# Mutating a minibinder against endoribonuclease YbeY

The target was endoribonuclease YbeY from the Patescibacteria group.

Target sequence: MAKSVNKKNFEILNKTKTNSSIDELVFADVKSAVLGNDYELSLVIVGKNEIRRLNKSYRNVDEATDILSFTVSGKEGEIFLCPEIALKEAPRFGRNYDNFMKFLFIHGLTHLKGFEHSSKMESEEKKTRKKFRV

Starting binder sequence: MSERERILREVEAILDEPDPPSQLARAKALLARLEAYQPDDDVLMAQLRRNIRRVVRHGRVTPQIRPLVEGLADELAEDVEQ

The predicted pose of the binder on its target:
């Protein structure tokens, strides 16, 4: 059922039947480093079917994906993360599950910060990954 | 009618309301209901409460908020049909 870390402006919600096995304290630290404490972020752990529906509805792509980011405003956003897909994809990136979940989260945070898909975005992601040894 | 059915009807009314002041009034009323109805371990209600709070904060259902609320309404409609 629902399990959450409820710090000021960062909420983690799990809509799946399983434990996501993420290090929520590290995720909170990464969120604070990238978006700041005043950014209101919801991280929602979802199954494959739900993230597929979100991807179809939001991006008009009828495929399951590992992560989706929704900008609500300059200080508000949501990230949807699918552990089932992440687990399958992690080997392709040469990463174990725990590391890949952090990799995806940093990617989503960087996107919410307002960087375009560009070499600048890649540089910002790499700085964050280096800081958190991801 | 269950509380979840009432909430669904109110979410749908917000999404269908073309007049921003009326939409905001509906959102404030729904937010008060959601603050009073917080069943344990109900992620759907938690998500809905957060997003209706955003509607109230922004004064309307913005284009950025709309798909989030619509998705939650669809999910709630499926729940109610059970």

Structures and outcomes alike were computed, with each effect judged by a predicted interface score and nothing measured in the laboratory.

## Valine 43 to isoleucine and arginine 50 to tyrosine

This pair of binder mutations came out far behind the starting design in the prediction. The binder's Val43 had rested against target Leu13 and Lys15, while its Arg50 formed a salt bridge with target Glu11 and touched Glu40 and Ser42. Tyrosine cannot supply that positive charge, a plausible cost, but the candidate could not be placed reliably on the target.

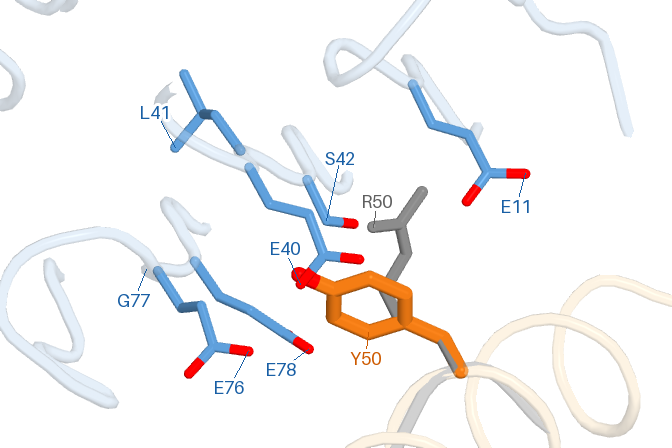
Arginine 50 to tyrosine, overlaid on the earlier pose near target Glu11, Glu40 and Ser42, with the old side chain gray, the new one orange and target residues blue. Dashes in these pictures mark polar contacts in a single prediction; only those that persist from model to model count as bonds in the text.

## Asparagine 51 to glutamine, arginine 54 to tyrosine and glycine 71 to asparagine

The candidate was far inferior by the score, and its position was uncertain. Binder Asn51 had hydrogen-bonded to target Glu78, and Gly71 had made no steady contact. Binder Arg54 had formed salt bridges with target Glu40 and Glu78, and the starting interface may have depended on them.

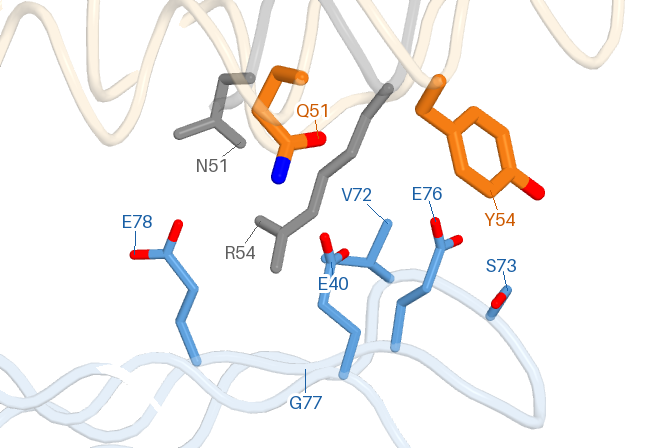
Arginine 54 to tyrosine and asparagine 51 to glutamine, overlaid on the earlier pose near target Glu40, Val72 and Glu78.

## Tyrosine 37 to histidine, glutamine 47 to alanine and alanine 73 to phenylalanine

These mutations came out well behind in the prediction. Binder Gln47 had lain against target Lys15 and hydrogen-bonded to it, whereas the short, nonpolar Ala47 only grazed Leu13. The binder's Asn51 hydrogen bond and its Arg54 salt bridge to target Glu40 also disappeared. Positions 37 and 73 made no steady contact before or after, so position 47 was the likeliest cause, though not an isolated one.

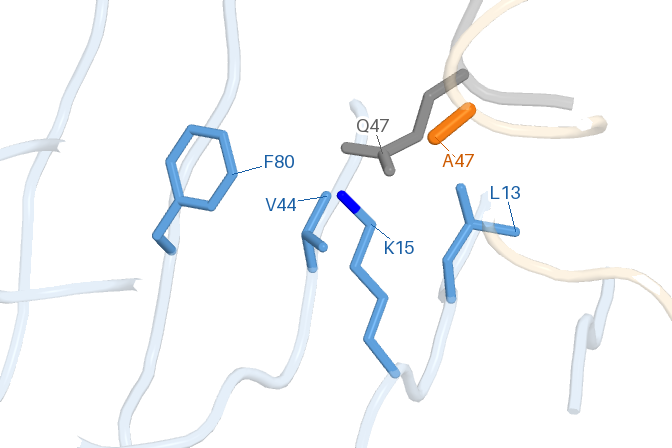
Glutamine 47 to alanine, with target Leu13 and Lys15.

## Aspartate 40 to glutamate, arginine 54 to tyrosine and glutamate 75 to serine

By the score, this candidate was greatly inferior. Binder Asp40 had no steady partner, but the other mutations removed the charges that paired Arg54 with the target's glutamates and Glu75 with target Lys15. No dependable complex emerged to show whether anything replaced them.

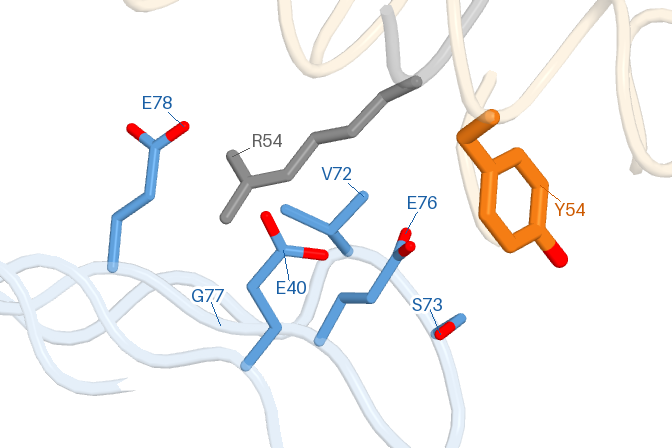
Arginine 54 to tyrosine, with target Glu40, Val72 and Glu78.

## Aspartate 42 to proline, asparagine 51 to lysine and leucine 68 to lysine

The prediction put this candidate far behind, with no settled placement. Leu68, on the binder's fourth helix, had nestled against target Phe70, Glu78 and Phe80, and a charged lysine probably suited those aromatic rings poorly. Replacing Asn51 also disturbed a hydrogen-bonding position, and proline could have constrained the loop at position 42, which had no steady target contact.

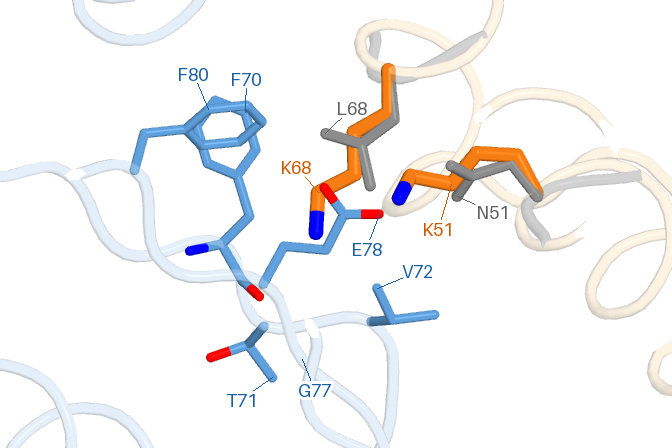
Leucine 68 to lysine and asparagine 51 to lysine, overlaid on the earlier pose near target Phe70, Glu78 and Phe80.

## Arginine 54 to glutamate and leucine 68 to tyrosine

This pair was also far inferior by the score. Reversing the charge at binder position 54 would set an acid beside the target's Glu40 and Glu78, and tyrosine might crowd the space that Leu68 had filled. Both explanations were inferences, since the binder's position was unresolved.

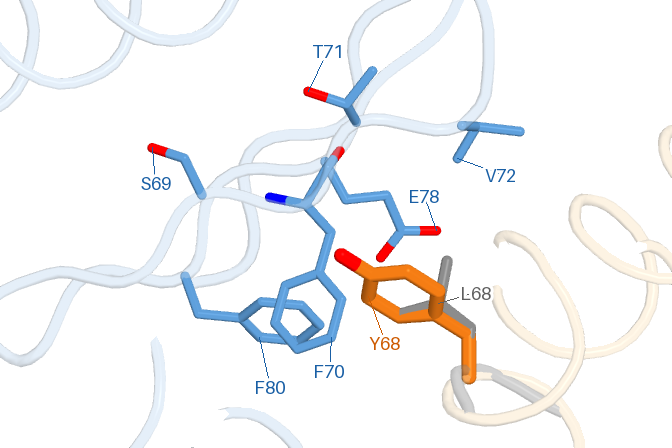
Leucine 68 to tyrosine, overlaid on the earlier pose near target Phe70, Glu78 and Phe80.

## Asparagine 51 to glutamine, glycine 71 to asparagine and glutamate 75 to serine

This candidate came out ahead of the starting design in the prediction, and all three mutations were carried forward in the current lead. Binder Gln51 kept the hydrogen bond to target Glu78. Where glycine had offered no side chain, Asn71 hydrogen-bonded to target Glu50 and Arg53 and lay against Leu54. Ser75 gave up the salt bridge to target Lys15, but removed a negative charge near Glu50 and hydrogen-bonded to Arg53.

The binder's Asp74 also paired with target Arg53, and its Pro67 met Phe70, while its Arg54 lost the bridge to Glu40. Closer engagement of the target's helix probably outweighed the losses, although no single mutation could be credited.

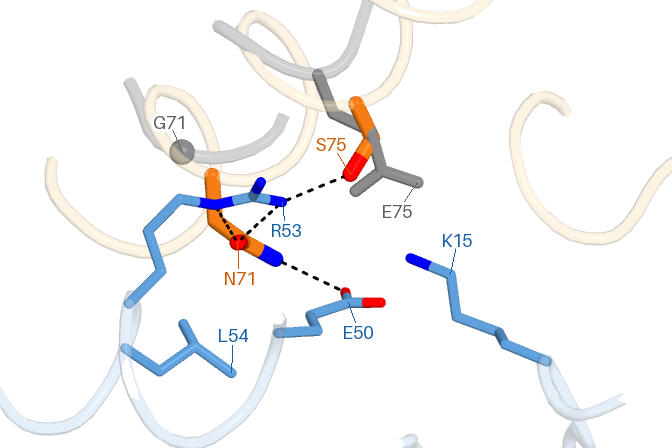
Glutamate 75 to serine and glycine 71 to asparagine, with target Lys15, Glu50, Arg53 and Leu54.

## Arginine 54 to asparagine and glutamate 78 to aspartate

Against the current lead, these mutations came out far behind in the prediction. Binder Arg54 had covered target Val72 and paired with target Glu78, while the binder's own Glu78 had formed a salt bridge with target Arg53. Both replacements were shorter and may have failed to reach, though no reliable complex showed this.

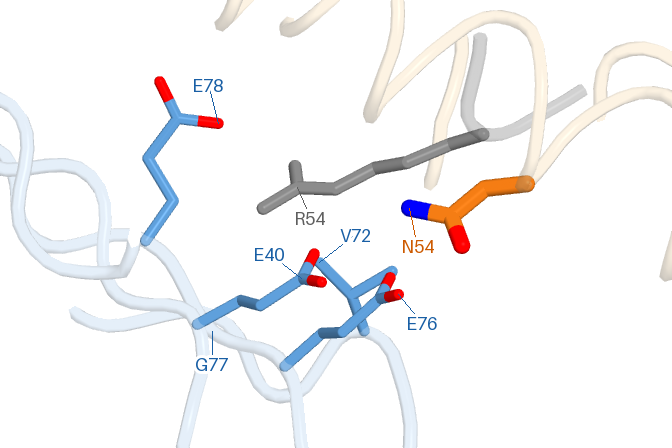
Arginine 54 to asparagine, with target Val72, Glu76 and Glu78.

## Arginine 54 to tyrosine and alanine 77 to arginine

The candidate was superior by the score and became the current lead, keeping both mutations. The ring of binder Tyr54 lay against target Val72, Glu76 and Glu78, and a hydrogen bond to Glu78 replaced the salt bridge. Binder Ser75 gained a hydrogen bond to target Lys15. Position 77 made no steady contact with either side chain, although an indirect contribution remained possible.

Tyr54 had appeared in two much poorer candidates, so its value seemed to depend on context. Here Asn71 and Ser75 were both present, and the arginine being replaced had already lost its bridge to target Glu40.

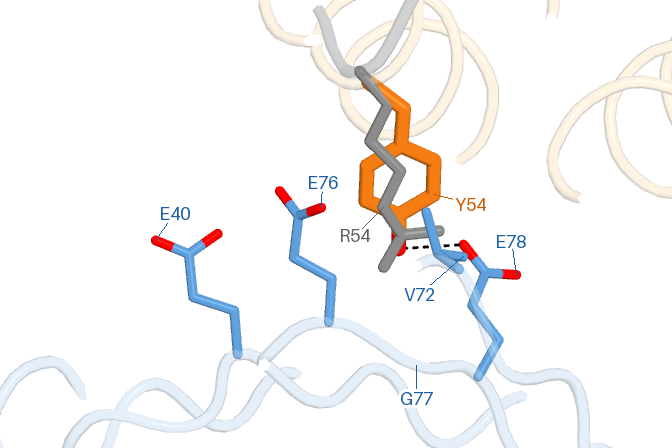
Arginine 54 to tyrosine, with target Val72, Glu76 and Glu78.

## Arginine 57 to glutamine, asparagine 71 to tyrosine and serine 75 to tyrosine

In the prediction, this combination came out far behind the current lead and found no clear position. Glutamine could not preserve binder Arg57's salt bridges with target Glu40 and Glu76. The tyrosines also put large rings where small polar groups had bonded to target Lys15, Glu50 and Arg53, perhaps crowding that region.

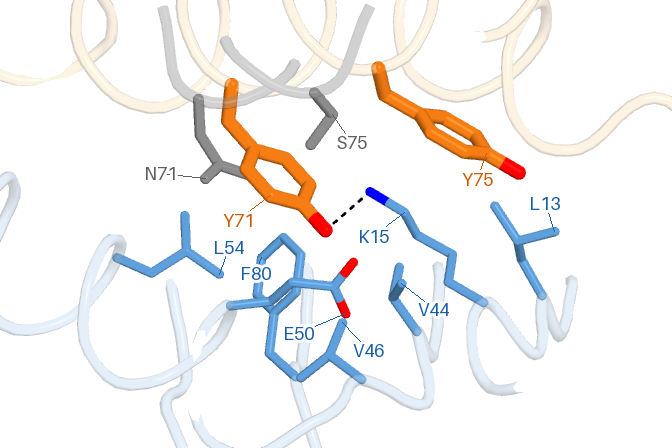
Asparagine 71 to tyrosine and serine 75 to tyrosine, with target Lys15, Glu50, Leu54 and Phe80.

## Arginine 50 to glutamate and leucine 68 to tyrosine

These mutations were inferior by the score, by a wide margin. Glutamate at binder position 50 would turn an attraction to target Glu11 into a repulsion, and Tyr68 again added bulk beside the target's phenylalanines. With the placement uncertain, their effects could not be separated.

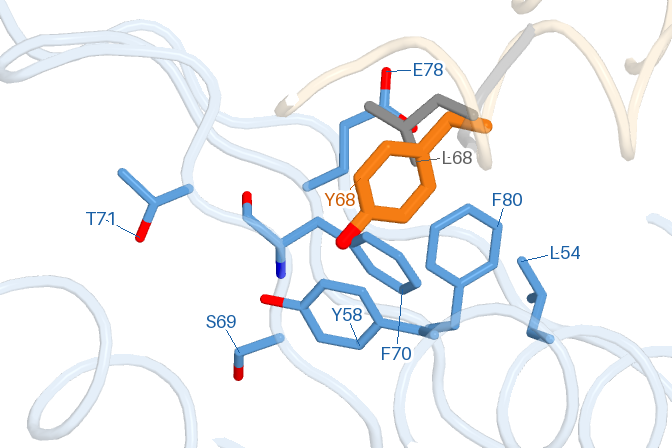
Leucine 68 to tyrosine, overlaid on the earlier pose near target Phe70, Glu78 and Phe80.

## Proline 67 to asparagine and leucine 68 to serine

The prediction left this candidate far behind, without a trustworthy complex. Binder Pro67 and Leu68 had both rested on target Phe70, with the leucine also reaching Phe80. Polar replacements probably removed the hydrophobic surface that suited those rings.

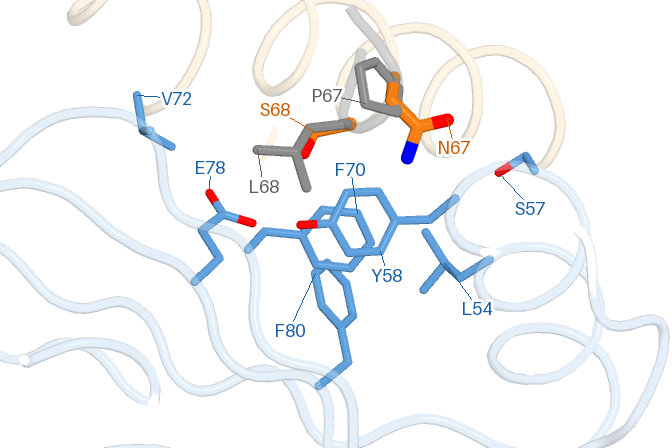
Leucine 68 to serine and proline 67 to asparagine, overlaid on the earlier pose near target Tyr58, Phe70 and Phe80.

## Glutamine 47 to glutamate and serine 75 to glutamate

This candidate proved far inferior by the score and could not be placed with confidence. Binder Gln47 and Ser75 had both hydrogen-bonded to target Lys15, so acids might have seemed suitable. However, Glu75 restored the charge that had sat near target Glu50 in the starting design, and added negative charge may have been unwelcome on this glutamate-rich surface.

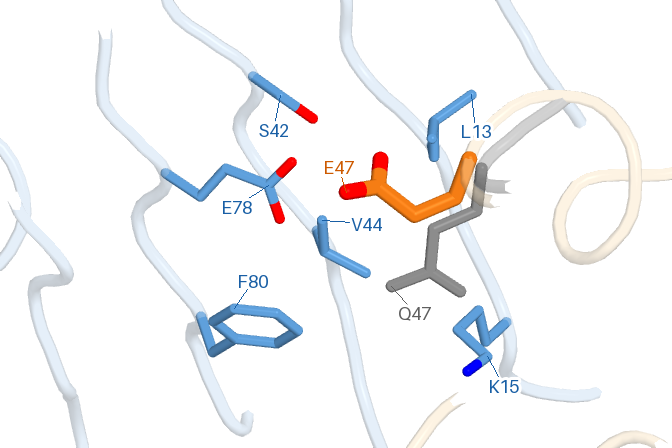
Glutamine 47 to glutamate, overlaid on the earlier pose near target Leu13, Lys15 and Glu78.

## Aspartate 16 to alanine, leucine 48 to alanine and aspartate 74 to alanine

The three alanines came out ahead in the prediction and were retained in the current lead. Binder positions 16 and 48 had no steady target contact before or after. Ala74 still touched target Arg53 but lost the salt bridge, while binder Gln51 settled against target Glu78 and Gln47 left Leu13. These contacts did not explain the gain, although alanine's preference for helices or the removal of negative charge may have helped.

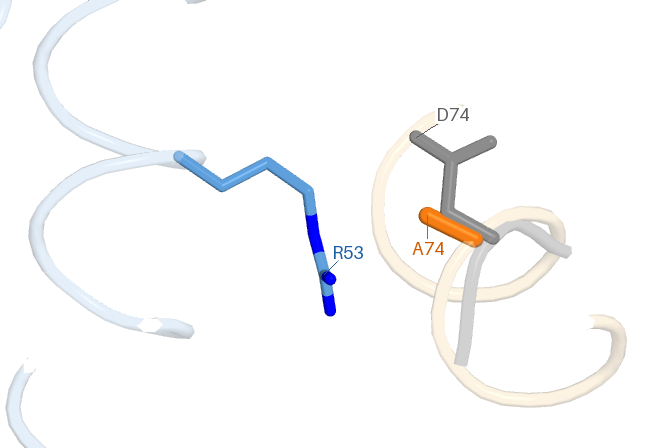
Aspartate 74 to alanine, with target Arg53.

## Valine 43 to serine, leucine 68 to arginine and asparagine 71 to histidine

By the score, the candidate was much inferior to the current lead, and its position was undetermined. Binder Val43 had lain against target Leu13, Asn14 and Lys15, and Leu68 against Phe70 and Phe80, so both replacements probably sacrificed nonpolar packing. Histidine may also have been unable to reproduce Asn71's hydrogen bonds to target Glu50 and Arg53.

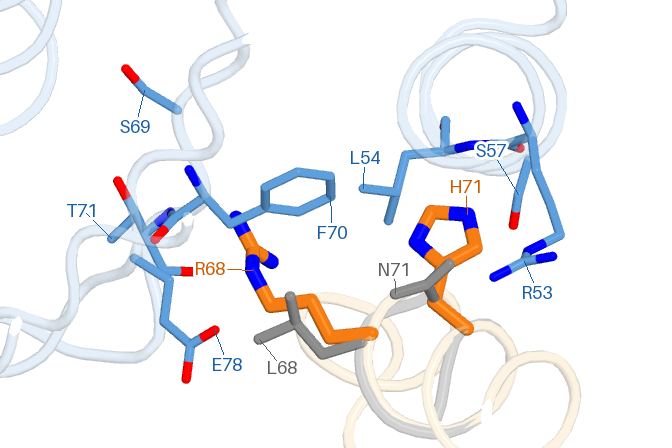
Leucine 68 to arginine and asparagine 71 to histidine, overlaid on the earlier pose near target Arg53, Leu54 and Phe70.

## Glutamine 47 to lysine, glutamine 51 to asparagine and asparagine 71 to tyrosine

This candidate came out far behind in the prediction. Binder Lys47 abandoned target Lys15 for Val44, Phe80 and a salt bridge with Glu78. Asn51 kept its hydrogen bond to target Glu78 but no longer packed against it. Tyr71 bonded to target Lys15 and Glu50 and touched Leu54 and Phe80, yet neither it nor Ser75 bonded to Arg53. The new contacts apparently failed to compensate for those lost.

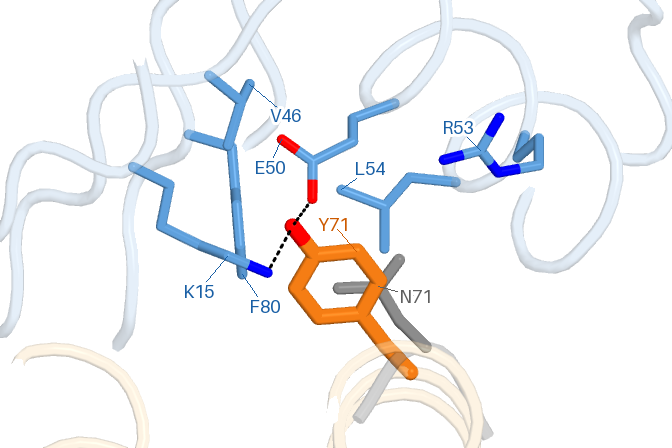
Asparagine 71 to tyrosine, with target Lys15, Glu50, Arg53, Leu54 and Phe80.

## The final design and the target's preferences

The best design overall was the candidate that introduced Ala16, Ala48 and Ala74, and it also carried Gln51, Tyr54, Asn71, Ser75 and Arg77. It was far superior to the starting design by the score, with a confidently predicted interface.

Final binder sequence: MSERERILREVEAILAEPDPPSQLARAKALLARLEAYQPDDDVLMAQARRQIRYVVRHGRVTPQIRPLVENLAASLREDVEQ

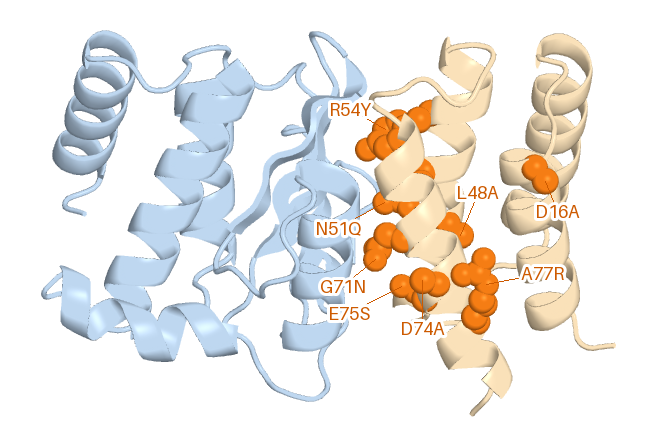
The final complex, with the target pale blue, the binder pale orange and side chains that differ from the start as orange spheres.

Along the binder's third helix, the predictions favored nonpolar Val43 against target Leu13, neutral Gln47 bonding to Lys15, and positive Arg50 and Arg57 facing Glu11, Glu40 and Glu76. Gln51 and Tyr54 bonded to target Glu78, with the tyrosine also covering Val72, though it was favored only alongside the mutations in the fourth helix.

On that helix, the predictions favored hydrophobic Pro67 and Leu68 against the target's aromatic patch around Phe70. Small, neutral, polar Asn71 and Ser75 suited the mixed charges of target Lys15, Glu50 and Arg53. The binder's Glu78 paired with target Arg53, whereas a salt bridge from position 74 appeared dispensable.

The predictions disfavored candidates with acids facing the target's glutamates, rings at binder positions 71 and 75, or any tested replacement of Gln47, Arg50 or Leu68. Because every candidate combined mutations, these preferences remained inferences about individual positions.